Mutating a nanobody against an AraC/XylS-type domain

The target is an HTH araC/xylS-type domain-containing protein from a Gammaproteobacteria bacterium.

Target sequence: MSSIQQLISEVDLTMLSPIQLAQEQGMSRRTLERHLQSKFAVTPLQLQHYARIKNARKILINSKQSLAAIALECGYYDQAHFNNHFKEQTGETPEAYRHRKLDRLKN

Starting nanobody, numbered sequentially rather than by an antibody scheme: QVQLQESGGGLVQAGGSLRLSCAASGSTFSDYPVTWYRQAPGKQREWVATMNPAGRTAYASSVEGRFTLSRDNAKNTVYLQMNSLKPEDTAVYYCNLWILLFNYWGQGTQVTVSS

Structure prediction before any mutation:
Amino acid sequence: MSSIQQLISEVDLTMLSPIQLAQEQGMSRRTLERHLQSKFAVTPLQLQHYARIKNARKILINSKQSLAAIALECGYYDQAHFNNHFKEQTGETPEAYRHRKLDRLKN
Amino acid sequence: QVQLQESGGGLVQAGGSLRLSCAASGSTFSDYPVTWYRQAPGKQREWVATMNPAGRTAYASSVEGRFTLSRDNAKNTVYLQMNSLKPEDTAVYYCNLWILLFNYWGQGTQVTVSS
């Protein structure tokens, strides 16, 4: 597991972790974000891309929300931008990913 | 630090209206997606509505046409106008602010709709 994936997993385990982590480090949110980017050698854009795709995958499997709604919730301008970016990053459309994952769970 | 406070819940008769508020401190709503969820006792949390930074909105099919999101940037507050309320809308309503890697949640506000 990459260092950034390990950190993201820790944040995902506790919803209050970002606030608690920032308080424990004596940092603002922005300072913490800069520290993580520097420590893991990722650009702000790379971190944003990772976070959006990770959250989109979770929502795609765990809800019946429309693709348009998921796009907005994950911070995309609209569904078209979401579809394009998701495919660019993962190799398949959000719809294909959802269908494949839900078929696997049924089968 | 980012903190969210929901308010505006209460007891209303079916067909009535309520306006929920979610006020933020430590960050602004205009830069990030804001989402309302609700949770009835014994049920899983249910997505209700989302507004992105550009002001585009989406609603769950169960509330579309009855609920409206809006934002007042001067007050750093998001509103959920709930009209034509039904008993199945009874739940604790939570607002959620998504900032990059972090989700922030309020403590929720209770909405109870009597028949």

All structures and effects on binding described here come from computer predictions, not measurements.

The nanobody's Ile99, in CDR3, rests against target Arg29, while its Tyr32, in CDR1, has no lasting contact. What happens on mutating Tyr32 to His and Ile99 to Tyr?

Result: Computed binding is essentially unchanged, and the starting design remains the incumbent. His32 makes no steady contact either, and Tyr99 only grazes target Arg29 and Glu33, so the larger side chain appears to add little in this pose.

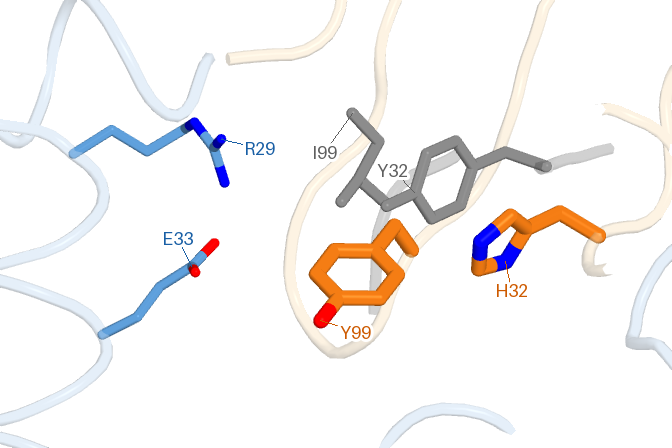
Ile99 to Tyr and Tyr32 to His, with old side chains gray, new ones orange and target Arg29 and Glu33 blue. These views use one predicted model apiece and draw its polar contacts as dashes; some don't hold up in repeat predictions, and the text doesn't count them.

Binder Pro33 lies against target Glu73 and Gly75, and binder Phe102 against target Val11, Pro18 and Leu32. How does a variant with Pro33 to Ser and Phe102 to Ile fare?

Result: It scores far below the incumbent and cannot be placed reliably on the target. Losing proline's rigidity, the aromatic ring's packing or both could be responsible.

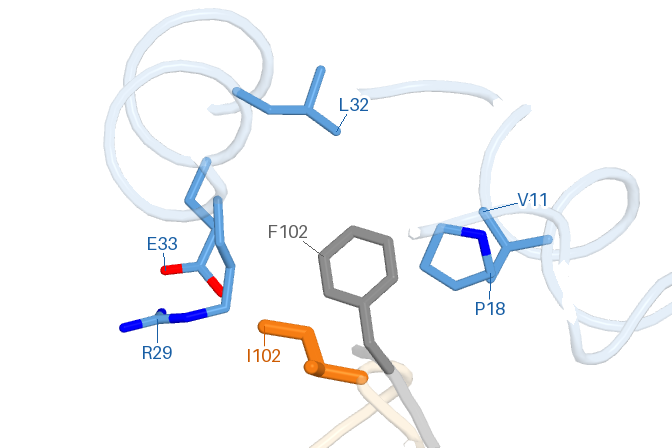
Phe102 to Ile, overlaid on the earlier pose beside target Val11, Pro18 and Leu32.

In the binder, Trp98 touches target Asn55, Phe102 meets target Val11, Pro18 and Leu32, and Tyr32 has no regular partner. What follows from Tyr32 to His, Trp98 to Arg and Phe102 to Ala?

Result: The modelled interface improves, and this variant becomes the incumbent. Arg98 keeps the contact with target Asn55 and adds a salt bridge to Glu73, while Ala102 meets target Met15. The nanobody shifts, bringing its Ile99 to target Ser17 and its Leu100 to target Pro18 and Ala51, away from Glu33. A smaller residue at 102 may permit this reseating, perhaps aided by the charge pairing, but no mutation can be credited alone.

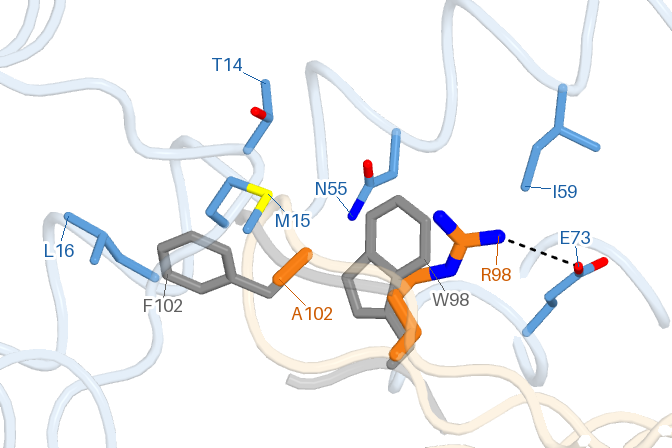
Phe102 to Ala and Trp98 to Arg near target Met15, Asn55 and Glu73, with the old binder overlaid on the new pose.

Binder Leu100 now touches target Pro18, Leu47, Gln48 and Ala51, and its backbone hydrogen-bonds to Asn55. Binder Leu101 touches target Leu13, Ala51 and Lys54. What do Leu100 to Gly and Leu101 to Met do?

Result: Computed binding goes down sharply, and no dependable pose emerges. Glycine removes a hydrophobic side chain and loosens the backbone, a plausible cause, although methionine may contribute too.

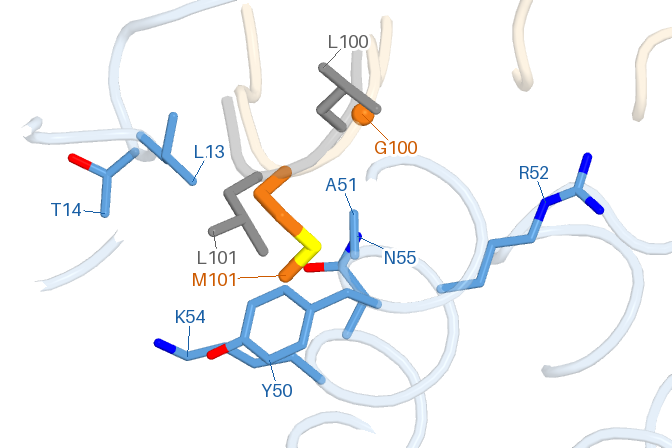
Leu100 to Gly and Leu101 to Met, overlaid on the earlier pose beside target Ala51, Lys54 and Asn55.

The binder's Thr35 only brushes target Glu73, while its Thr50, in CDR2, sits against target Leu72 and Glu73. What is the effect of Thr35 to Ser with Thr50 to Val?

Result: The variant scores above the incumbent, and both mutations are carried forward. Ser35 and binder Trp47 gain hydrogen bonds to target Glu73, Val50 keeps threonine's packing partners, and binder Ile99 loses its packing against target Ser17. The smaller serine may aim its hydroxyl at the carboxylate more easily, while valine may better suit the nonpolar side chain of target Leu72.

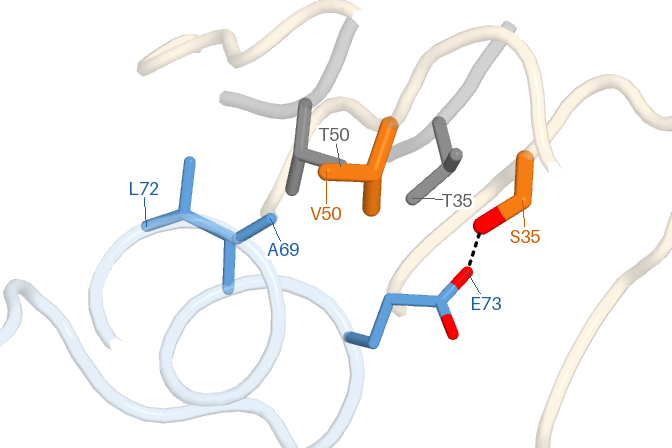
Thr35 to Ser and Thr50 to Val beside target Ala69, Leu72 and Glu73.

Binder Arg98 touches target Asn55 and holds target Glu73 through a salt bridge and a hydrogen bond to its backbone. Binder Gly26 and His32 lack steady contacts. How do Gly26 to Leu, His32 to Leu and Arg98 to Gln compare?

Result: The variant scores about level with the incumbent, which stays. Gln98 hydrogen-bonds to target Asn55, Leu26 skims target Gln20, and Leu32 finds no partner. Binder Ser35 and Tyr37 gain packing against target Glu73, and binder Arg56 against target Asp78, while binder Trp47 loses its hydrogen bond. The salt bridge seems dispensable, or else the gains offset its loss.

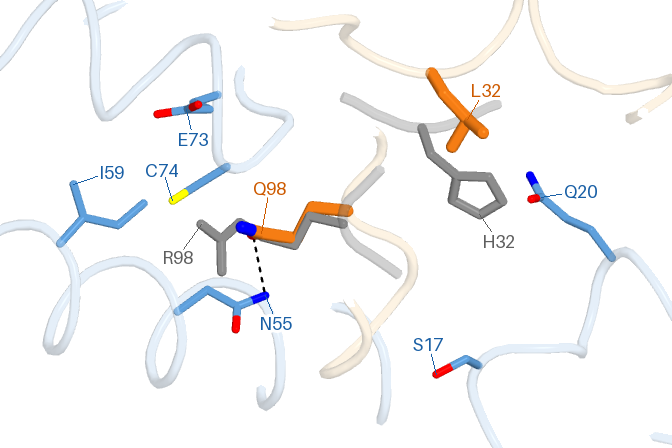
Arg98 to Gln and His32 to Leu with target Gln20, Asn55 and Glu73.

Binder Arg56 lies along target Leu72 and Tyr77, hydrogen-bonding to the latter. Binder Leu100 covers target Leu47, Gln48 and Ala51, and binder Leu101 reaches target Ile8, Leu13, Ala51 and Lys54. What comes of Arg56 to Val, Leu100 to Met and Leu101 to Tyr?

Result: The modelled interface deteriorates severely, leaving the pose uncertain. Valine cannot reproduce arginine's reach or side-chain hydrogen bonds, and both leucines give way to different shapes, so CDR2 and CDR3 may be disturbed together.

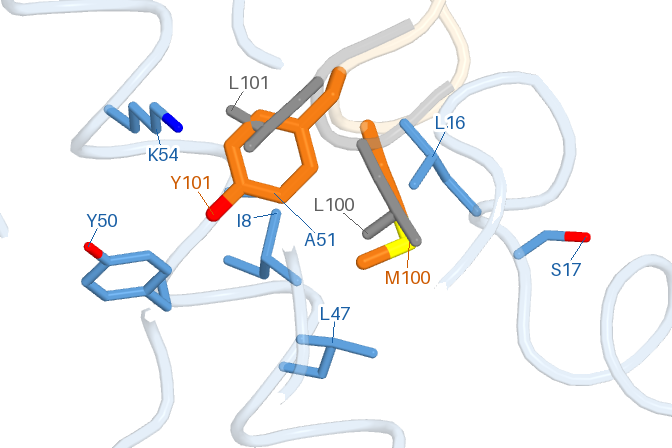
Leu100 to Met and Leu101 to Tyr among target Ile8, Leu47, Ala51 and Lys54.

The binder's Ile99 now just grazes target Ser17, and its Phe29 and Asn103 have no consistent contact. What happens with Phe29 to Val, Ile99 to Tyr and Asn103 to Gln?

Result: Computed binding goes up, and all three mutations enter the incumbent. Tyr99 lies against target Arg29 and hydrogen-bonds to Glu33, while Val29 and Gln103 have no steady partners. Binder Arg98 loses its packing with target Asn55 and its bond to the Glu73 backbone. Tyrosine is the likeliest contributor, though it is not tested alone. It brought no evident gain in the first variant, so its value may depend on the shifted pose or the accompanying mutations.

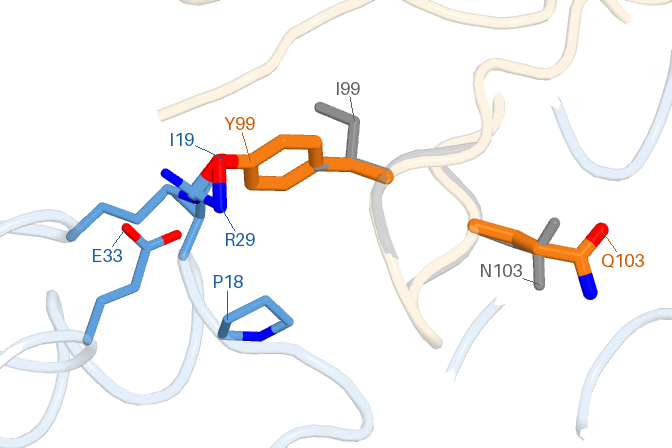
Ile99 to Tyr and Asn103 to Gln with target Arg29 and Glu33, the old binder overlaid on the new pose.

Binder Arg56 engages target Leu72 and Tyr77, binder Thr57 brushes that same leucine, and binder Leu100 contacts target Leu47, Gln48, Ala51 and Asn55. Where do Arg56 to Leu, Thr57 to Met and Leu100 to Asn leave the design?

Result: It scores far below the incumbent. Leu56 keeps target Leu72 but loses Tyr77, Met57 adds nothing new, and Asn100 retains only target Gln48. Lost hydrogen bonds and lost hydrophobic packing probably both count.

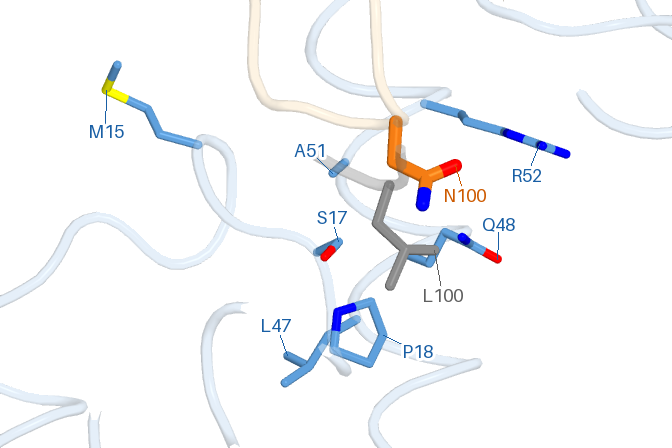
Leu100 to Asn beside target Leu47, Gln48 and Ala51.

The binder's Ser35 hydrogen-bonds to target Glu73, while its Arg98 now only skims target Asn55, Ile59 and Glu73. What do Ser35 to Pro and Arg98 to Lys bring?

Result: Computed binding goes down, so neither is kept. Lys98 forms a salt bridge with target Glu73, binder Pro35 and Tyr37 pack against that glutamate, and binder Leu101 gains target Tyr50. These additions apparently fail to make up for the missing serine hydroxyl, or for strain that proline may put on the backbone.

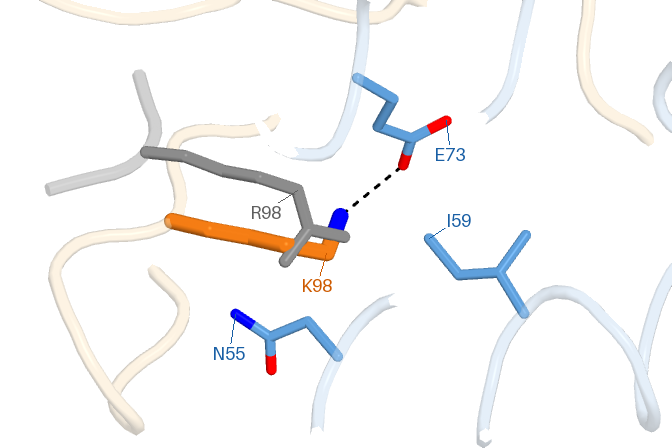
Arg98 to Lys beside target Asn55, Ile59 and Glu73.

Binder Ser35 bonds to target Glu73, and binder Tyr99 rests on target Arg29 while bonding to Glu33. How does the interface respond to Ser35 to Tyr and Tyr99 to Phe?

Result: The modelled interface deteriorates greatly, with no trustworthy placement of the nanobody. Tyrosine may be too bulky for position 35, and phenylalanine lacks the hydroxyl needed to bond with target Glu33.

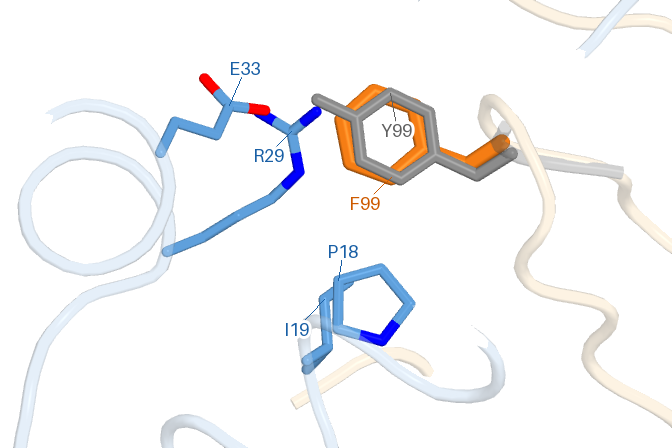
Tyr99 to Phe, overlaid on the earlier pose beside target Arg29 and Glu33.

Binder Leu101 nestles against target Met15, Ala51 and Lys54, and binder Ala102 lightly touches the same methionine. What follows from Leu101 to Gln and Ala102 to Val?

Result: The variant falls far below the incumbent. Gln101 still meets target Ala51 and Lys54, but neither new residue holds Met15. Binder Arg98 regains its bond to the backbone of target Glu73. A polar amide is probably a poor substitute for leucine against this largely nonpolar surface.

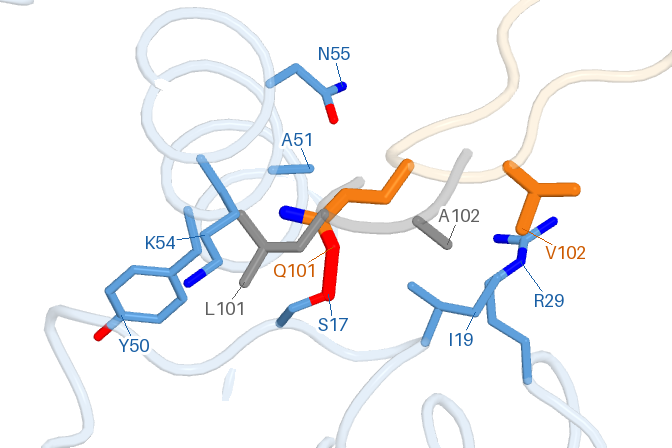
Leu101 to Gln and Ala102 to Val with target Ile19, Ala51 and Lys54.

The binder's Leu100 packs against target Leu47, Gln48 and Ala51, and its Leu101 against target Met15, Ala51 and Lys54. What is the effect of Leu100 to Trp with Leu101 to Met?

Result: Computed binding goes down steeply. Trp100 touches target Pro18 and Leu47 and keeps its backbone bond to Asn55, Met101 meets target Leu13, Thr14 and Ala51, and binder Tyr99 gains target Ile19. Packing with target Met15, Gln48 and Lys54 disappears. Both replacements are hydrophobic, which suggests that shape matters here as well.

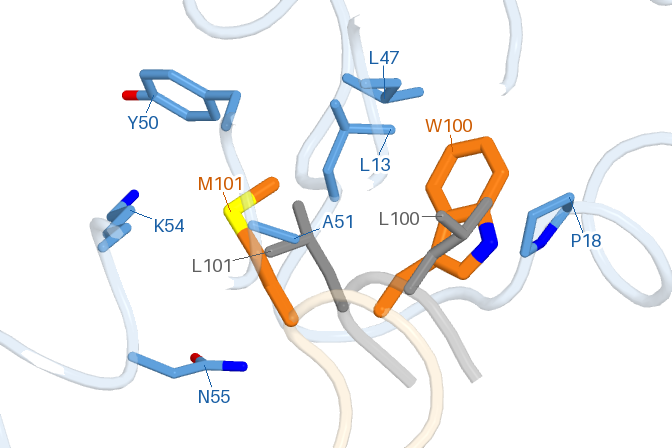
Leu100 to Trp and Leu101 to Met among target Leu13, Pro18, Leu47 and Ala51.

In the binder's CDR3, Tyr99 contacts target Arg29 and Glu33, Leu101 contacts target Met15, Ala51 and Lys54, and Tyr104 rests on target Ile19. How do Tyr99 to His, Leu101 to Asn and Tyr104 to Met fare?

Result: Together they score far below the incumbent. The nanobody moves, with His99 now against target Asp12, Asn101 scarcely reaching target Ile8 and Asn55, and Met104 lacking a steady partner. The loop seems to have lost the packing that held it in position.

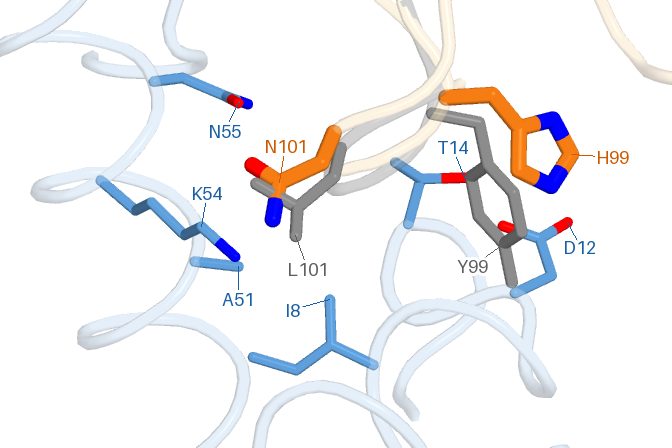
Leu101 to Asn and Tyr99 to His near target Ile8, Asp12 and Asn55, with the old binder overlaid on the new pose.

Binder Asn52 touches target Leu72 and hydrogen-bonds to the backbone of target Tyr76 and Tyr77, while binder Leu100 and Leu101 sit on the target helix around Ala51. What comes of Asn52 to Asp, Leu100 to Gln and Leu101 to Ile?

Result: Computed binding drops a long way, and the pose is unresolved. Aspartate gives up asparagine's hydrogen-bond donor, glutamine adds polarity, and isoleucine branches closer to the backbone. Any of these could spoil the fit.

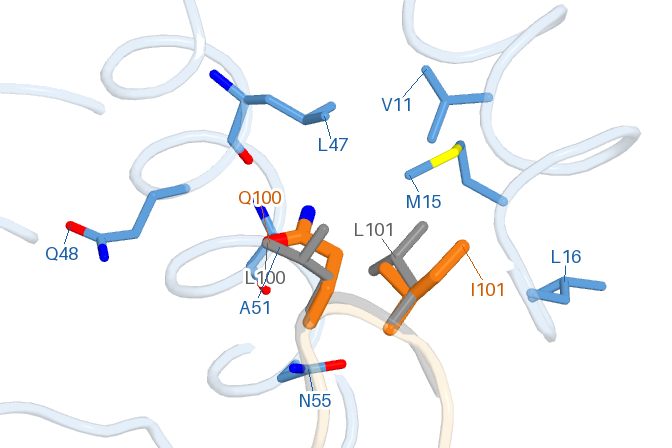
Leu100 to Gln and Leu101 to Ile, overlaid on the earlier pose beside target Met15, Leu47 and Ala51.

Binder Ser35 bonds to target Glu73, and binder Leu100 and Leu101 together cover target Met15, Leu47, Gln48, Ala51 and Lys54. What happens with Ser35 to Leu, Leu100 to Phe and Leu101 to Ile?

Result: The modelled interface deteriorates badly. Leu35 touches target Glu73, but the hydrogen bonds from binder positions 35 and 37 vanish. Phe100 retains only target Gln48 and Ile101 meets only target Asn55, although binder Val50 gains target Ala69. The likely cost is a glutamate deprived of polar partners, along with a poorer CDR3 fit.

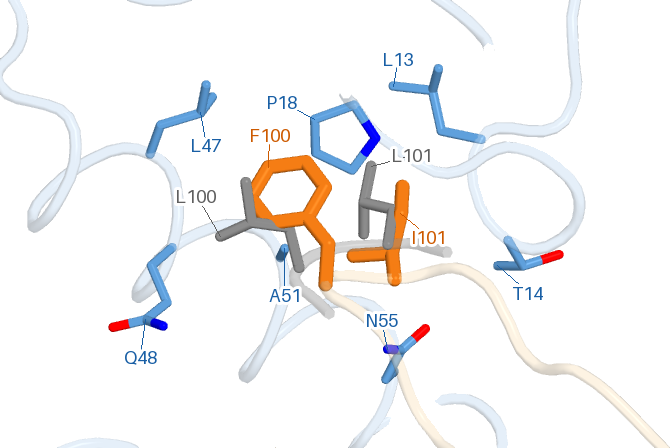
Leu100 to Phe and Leu101 to Ile beside target Leu47, Gln48, Ala51 and Asn55.

The binder's Arg98 lies loosely near target Asn55, Ile59 and Glu73, and its Tyr99 engages target Arg29 and Glu33. What do Arg98 to Asn and Tyr99 to Gln do?

Result: This variant scores far below the incumbent. Asn98 bonds to the backbone of target Glu73, but Gln99 has no stable contact, and binder Leu101 comes away from target Ala51 and Lys54. The damage thus appears to spread along the loop to an unmutated residue.

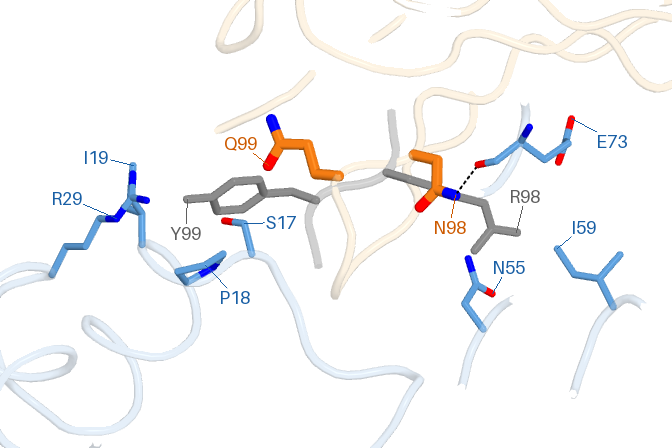
Arg98 to Asn and Tyr99 to Gln with target Arg29, Asn55 and Glu73.

In the binder, Pro33 rests on target Glu73 and Gly75, Ser35 bonds to target Glu73, and Arg56 holds target Leu72 and Tyr77. How does a variant with Pro33 to Trp, Ser35 to Leu and Arg56 to Asn compare?

Result: Computed binding goes down heavily, and no reliable arrangement is found. The larger side chains may crowd target Glu73, while asparagine may be too short to reach target Tyr77.

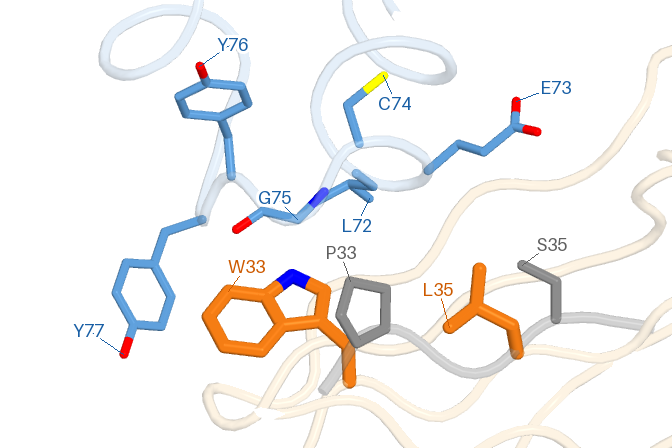
Pro33 to Trp and Ser35 to Leu beside target Leu72, Glu73, Gly75 and Tyr77.

The best design scores far above the starting nanobody in the predictions. It carries Phe29 to Val, Tyr32 to His, Thr35 to Ser, Thr50 to Val, Trp98 to Arg, Ile99 to Tyr, Phe102 to Ala and Asn103 to Gln.

Final sequence: QVQLQESGGGLVQAGGSLRLSCAASGSTVSDHPVSWYRQAPGKQREWVAVMNPAGRTAYASSVEGRFTLSRDNAKNTVYLQMNSLKPEDTAVYYCNLRYLLAQYWGQGTQVTVSS

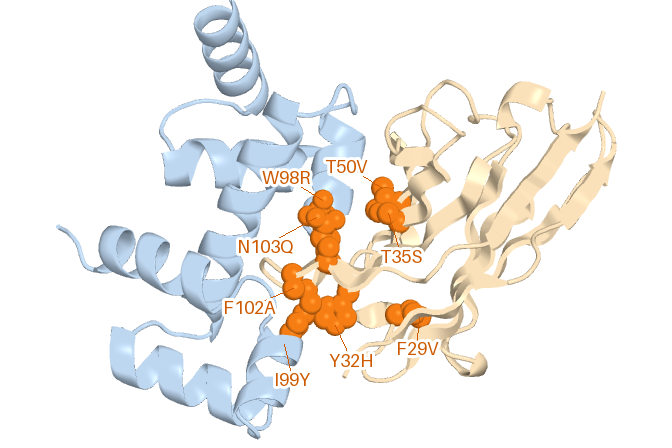
The final complex, with the target pale blue, the binder pale orange and side chains that differ from the start as orange spheres.

The predictions favor a binder that engages two regions of this target. Around target Glu73, they favor hydroxyl donors at binder Ser35 and Tyr37, flanked by compact Pro33 and Val50. Nearby, binder Asn52 offers an amide to the backbone of target Tyr76 and Tyr77, the long binder Arg56 spans target Leu72 and Tyr77, and the framework's Trp47 covers target Gln65 and Ala69.

In the other region, the predictions favor leucines at binder positions 100 and 101 against the target helix around Ala51, with a tyrosine at binder position 99 for target Arg29 and Glu33. Binder Tyr104 covers target Ile19. A small residue at binder position 102 accompanies the preferred pose, while a salt bridge from position 98 appears optional.

The changes to avoid are bulk or proline at binder position 35, shorter side chains at 56, and replacing Pro33, an engaged Tyr99 or either CDR3 leucine, even with another hydrophobic residue. Because these mutations all come in combinations, the predicted cost of each alone remains an inference.